Biochemist: The target is a DUF6984 domain-containing protein from Paraburkholderia: MWLARRRPPMLNAVDPRADISMLRCLTDGEASFIRAVADKLNSAQRVQLLSDLTLARAEEILNDASLIRFHLAGYERGDDHGQHTYPIEGQLNDSDGTPVHVLLFADLADKLYELEFLRWGDGPLQAPDWASLKLIEGPRHEGQGDIARSRD

The starting minibinder is: MIEFKLLNGDDITVTEEPIEDGLVRVKIKSPSLTLQISFNPDSDEEKLRRVLEIGKFEFEILKQ

Folding the sequences together gives this model.
Amino acid sequence: MWLARRRPPMLNAVDPRADISMLRCLTDGEASFIRAVADKLNSAQRVQLLSDLTLARAEEILNDASLIRFHLAGYERGDDHGQHTYPIEGQLNDSDGTPVHVLLFADLADKLYELEFLRWGDGPLQAPDWASLKLIEGPRHEGQGDIARSRD
Amino acid sequence: MIEFKLLNGDDITVTEEPIEDGLVRVKIKSPSLTLQISFNPDSDEEKLRRVLEIGKFEFEILKQ
């Protein structure tokens, strides 16, 4: 009997977006990175990502905050859990000087989904030094405007 | 289900742990680095491939 708590919350007459307001806001580093990624995308994808950013709250999935899931006000993700990288990635140093690769992910509907830090060293992520951030181009995926990266 | 094989696997440990929402956490550890990825094992081949490339592992993706 104890496990019968699948009842959805009572959302009538209440703003359905209020349930994500309990999640933390993005840090300045997280938001700045996402804006920097958006700035490198084609105009349609940039508008979409910046819009998602204004709606986003953050859930820390791992204890060291190396995987962050974003929840977007007014958007219910489907049960299909696939994801793609954005074609712009980050490299920075952790507080102990260890290299960290930063990946940003969209879901299959191209909505902002996750941020992940890949630490190139033993132990958990400590504290990303966002001032050391450098952006790099990653691979493009078909849902991300494959042609728009041409400049050279 | 996506599986992978590391081709330079001496001294490399791979562990897997299910986490929420059907995701699997994979930890790849060697004497010189640790790399973690969380992915959906049914659909996230591109994420897995990118992370393994970033870690400079030699690998082969196996689909089942």

Structural biologist: All the structures and binding outcomes here are computed predictions, not assay results.

Biochemist: Would the T34L design be expected to bind less well than the start?

Structural biologist: No, comparable binding is predicted. With threonine or leucine at this fourth-strand position, the binder cannot be placed reliably on the target. The start remains the running best.

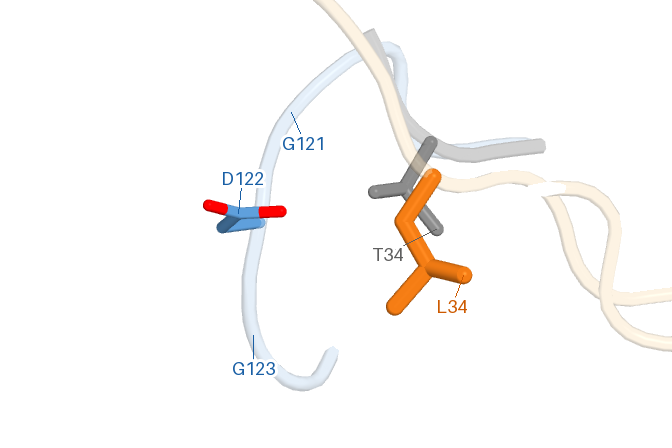
T34L, with the old side chain gray, the new one orange, and target residues G121, D122 and G123 blue. Throughout, dashed lines are the polar contacts of just the one model drawn; the discussion ignores those that don't recur across predictions.

Biochemist: Does R50Y, in the helix, help or hurt?

Structural biologist: Neither, by prediction. Trading a positive charge for an aromatic ring leaves the placement uncertain, and R50 stays.

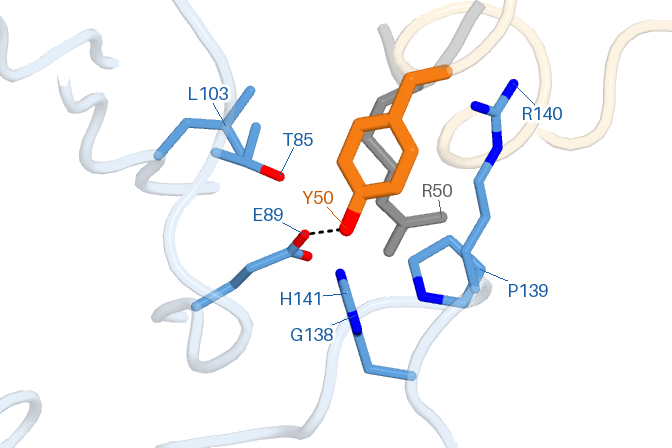
R50Y with target residues E89, L103 and P139.

Biochemist: Characterise the predicted binding outcome of I37R.

Structural biologist: Impaired binding is predicted, so it is dropped. The fourth strand swaps a hydrophobic side chain for a charged one, but there are no trustworthy contacts to explain the loss.

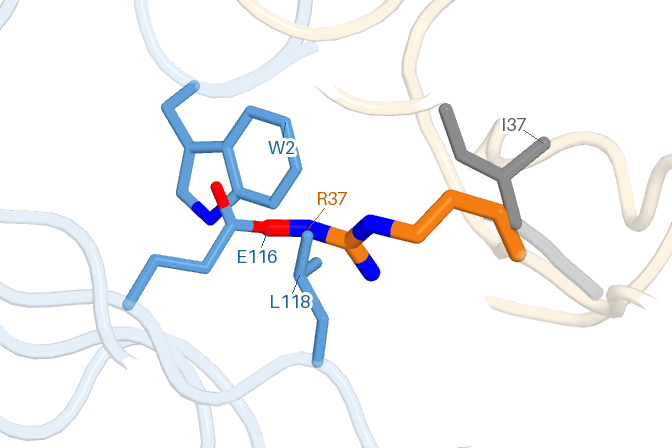
I37R with target residues W2, E116 and L118, the old binder laid onto the new pose.

Biochemist: Would E53T be expected to weaken binding?

Structural biologist: No, similar binding is expected. Removing this negative charge from the helix leaves the pose unresolved, and E53 stays.

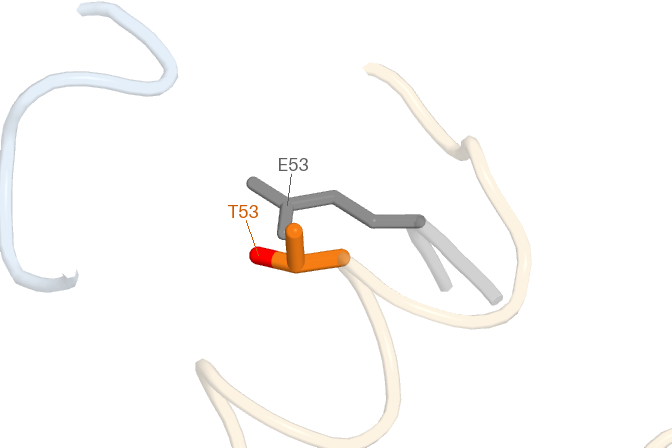
E53T, with no target residue close enough to draw.

Biochemist: Does E46K help or hurt?

Structural biologist: Neither, as modelled. After this charge reversal in the helix, the lysine rests against target H141, but brings no clear advantage and is not kept.

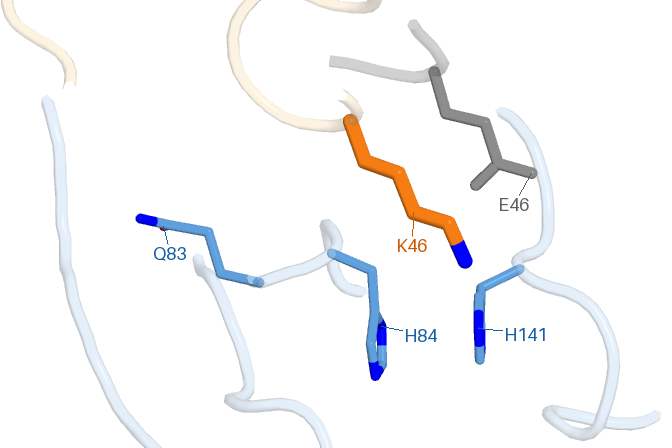
E46K with target residues Q83, H84 and H141.

Biochemist: Characterise the outcome of I37F.

Structural biologist: Greatly improved predicted binding, making this the running best. The binder now has a well-defined pose, yet F37 only grazes target E116 and L118. Such light contact hardly explains the gain; perhaps the large hydrophobic ring seats the strand better than isoleucine or arginine can.

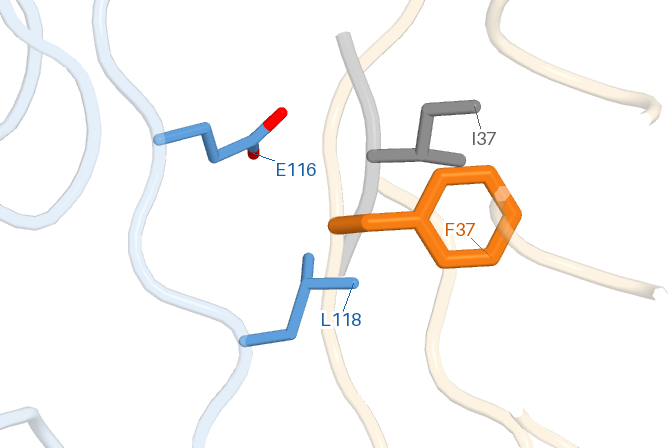
I37F with target residues E116 and L118.

Biochemist: Would a design with S43Y, K47Y and V51L be expected to bind less well than the running best?

Structural biologist: Yes, far weaker binding is predicted, and all are discarded. Loop residue 43 loses its contact with target H81. In the helix, K47 lies against target F105 and forms a salt bridge with E116, whereas tyrosine meets target T85 and L103. Residue 51 still touches target L118. The pose shifts, and binder R25 also loses its bridge to E116. Lost charge pairing is a plausible cause, though no mutation is isolated.

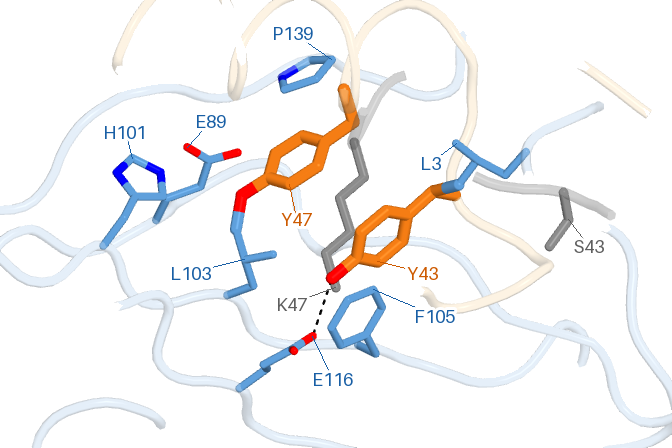
K47Y and S43Y with target residues L103, F105 and E116, the old binder laid onto the new pose.

Biochemist: Do L23R, F37T and E53S together help or hurt?

Structural biologist: They hurt predicted binding badly, so none is kept. On the third strand, L23 brushes target I61, L67 and R69; arginine bonds to target Y113 and E114, but sits near the like charge of R69. T37 hydrogen-bonds to target E116, and residue 53 has no lasting contact either way. The pose shifts and binder R25 loses its bridge. Given I37F, removing the ring is a reasonable suspect.

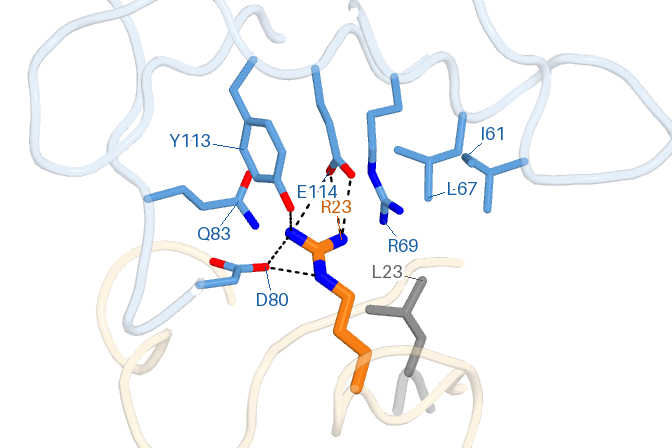
L23R with target residues R69, Y113 and E114.

Biochemist: How would you characterise S38M?

Structural biologist: Severely impaired binding is predicted, so S38 stays. This fourth-strand residue keeps its backbone hydrogen bond to target E116, and methionine adds contact with target L62 and L67. However, binder R25 loses its bridge to E116, suggesting that the larger side chain crowds that pairing.

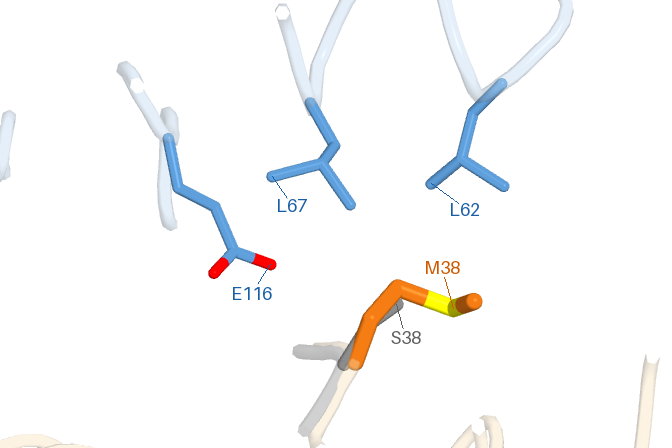
S38M with target residues L62, L67 and E116.

Biochemist: Would weaker binding be expected from Q36V, S43E and D44W?

Structural biologist: Yes, much weaker binding is expected, and they are dropped. Beforehand, Q36 on the fourth strand skims target L118, R119 and G123, while loop residues S43 and D44 meet target H81 and Q83. Afterwards there is no dependable pose, and no single mutation can be blamed.

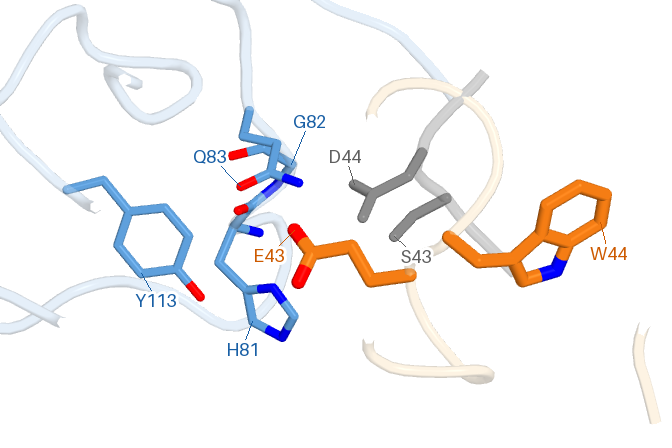
S43E and D44W with target residues H81, G82 and Q83.

Biochemist: Do S38V, D44Q and K47R help or hurt?

Structural biologist: They hurt, by prediction, and the running best stands. V38 keeps the backbone bond and adds contact with target L62. Residue 44 moves its hydrogen bond from target Q83 to the H81 backbone. R47 retains lysine's partners and adds target Q83 and E114. Despite these additions, binder R25 loses its bridge, as it does with methionine at 38, which may be the cost.

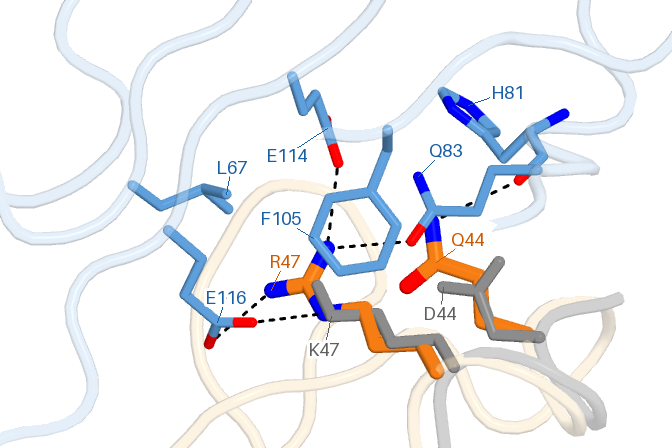
K47R and D44Q with target residues H81, Q83, E114 and E116.

Biochemist: Characterise the predicted binding outcome of L35V.

Structural biologist: Improved binding is predicted, and this becomes the running best. The shorter fourth-strand side chain gives up target L118 but keeps W120. Elsewhere, binder R25 gains a hydrogen bond to target S66, and binder F57 settles against W120, so the benefit may be indirect.

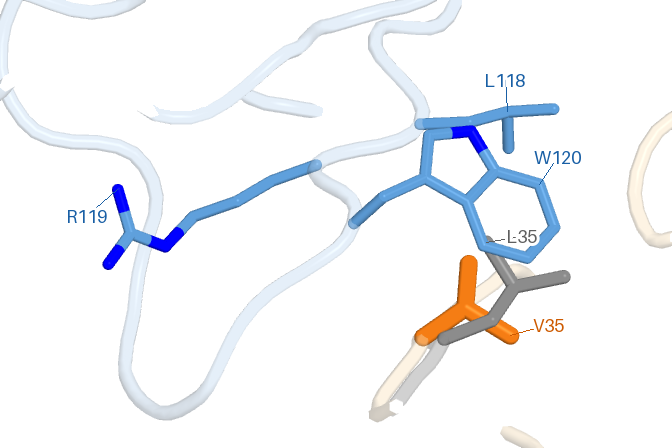
L35V with target residues L118, R119 and W120.

Biochemist: Would the S32D design be expected to bind less well?

Structural biologist: No, comparable binding is predicted. Neither residue at this loop position steadily engages the target. Binder K47 gains a bridge to target E114 without evident benefit, and S32 stays.

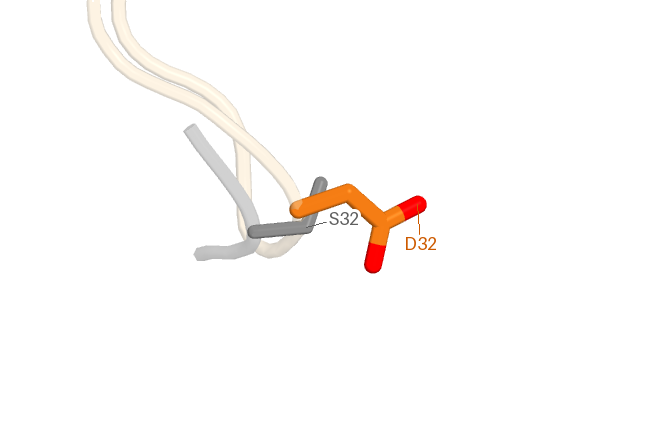
S32D, with no target residue near enough to show.

Biochemist: Do V35L, P41I and V51I help or hurt?

Structural biologist: They help predicted binding, giving a new running best. Restored L35 touches both target L118 and W120. Loop residue 41 makes no persistent contact before or after, while I51 reaches target L103 as well as L118. Binder I19 gains contact with target L62, binder S38 adds a hydrogen bond to target E116, and binder E20 replaces D21 in pairing with target R69. Fuller hydrophobic packing may contribute, but the credit belongs to the set, especially as valine alone is favored at 35.

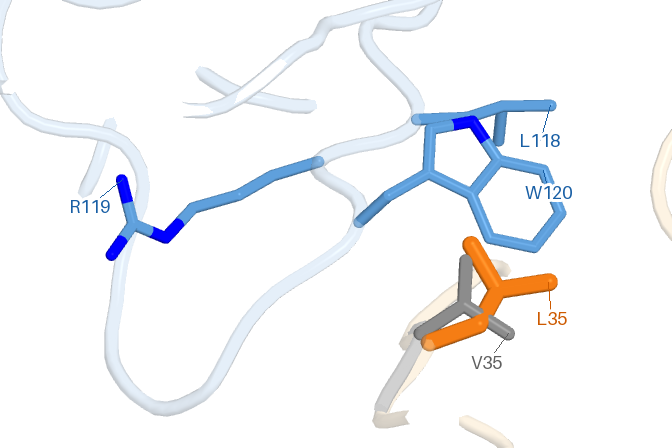
V35L with target residues L118, R119 and W120.

Biochemist: Characterise D44Q on its own.

Structural biologist: Essentially unchanged predicted binding, so D44 stays. Glutamine still lies against target Q83, but hydrogen-bonds to the H81 backbone instead, apparently an even trade. That points toward S38V or K47R in the earlier combination, although the background differs.

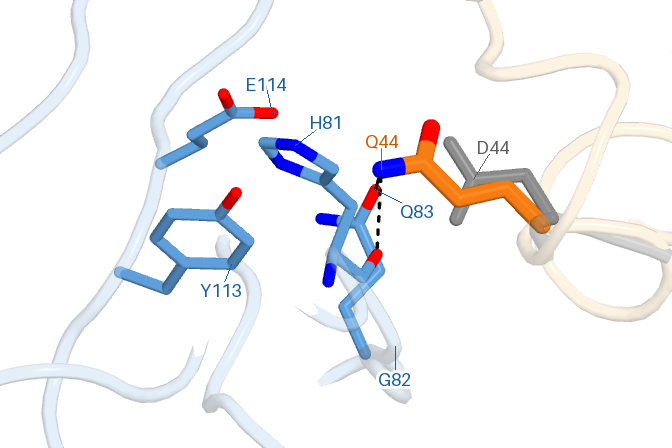
D44Q with target residues H81, G82 and Q83.

Biochemist: Would S43Y alone be expected to weaken binding?

Structural biologist: No, similar binding is expected, and it is not adopted. Tyrosine keeps the contact with target H81 and adds G82. The loop seems to have room for a ring, making K47Y or V51L likelier causes of their combination's loss.

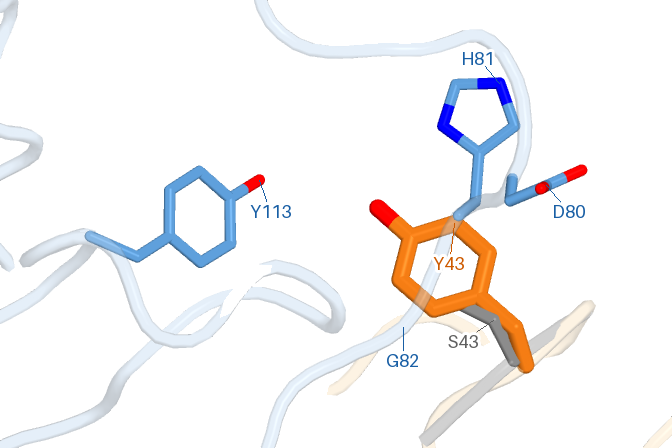
S43Y with target residues D80, H81 and G82.

Biochemist: Does R25W help or hurt?

Structural biologist: It hurts, as modelled, so R25 stays. From the third strand, arginine lies along target L62, hydrogen-bonds to S66 and pairs with E116. Tryptophan cannot supply that charge, and the binder adopts a different pose, with W25 against target P87 to E89 and I136 to P139. This suggests that arginine helps fix the orientation.

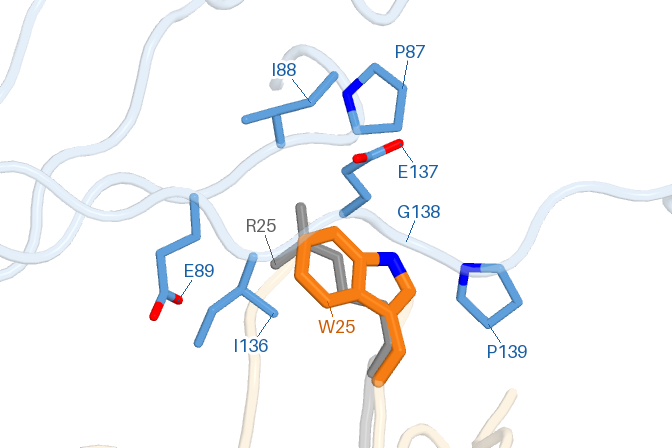
R25W with target residues P87, E89, I136 and P139, the old binder laid onto the new pose.

Biochemist: Which design is best overall?

Structural biologist: The one carrying I37F, P41I and V51I, with a confidently modelled interface and far better predicted binding than the start: MIEFKLLNGDDITVTEEPIEDGLVRVKIKSPSLTLQFSFNIDSDEEKLRRILEIGKFEFEILKQ

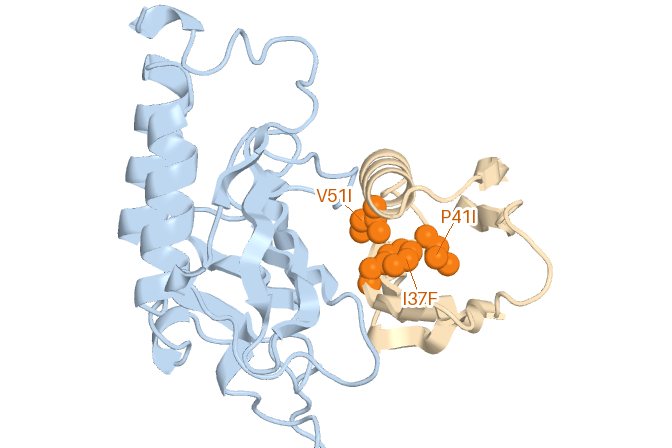
The final complex, with the target pale blue, the binder pale orange, and I37F, P41I and V51I as orange spheres.

Biochemist: What does this target want from a binder?

Structural biologist: The predictions favor hydrophobic side chains at binder positions 35, 51 and 54, covering the target patch around L103, L118 and W120, and phenylalanine at 37 despite its slight contact. Target E116 is the polar focus, met by the binder's positive R25 and K47 and its small, hydrogen-bonding S38. Around these, binder T34 bonds to target G121 and D122, and binder E20 and R50 pair with target R69 and E89. Binder loop positions 43 and 44 individually tolerate tyrosine and glutamine, respectively.

The predictions disfavor arginine at 37, bulk at 38 and tryptophan at 25. Above all, they favor preserving the bridge from binder R25 to target E116: designs that lose it fare worse, even when they gain contacts elsewhere.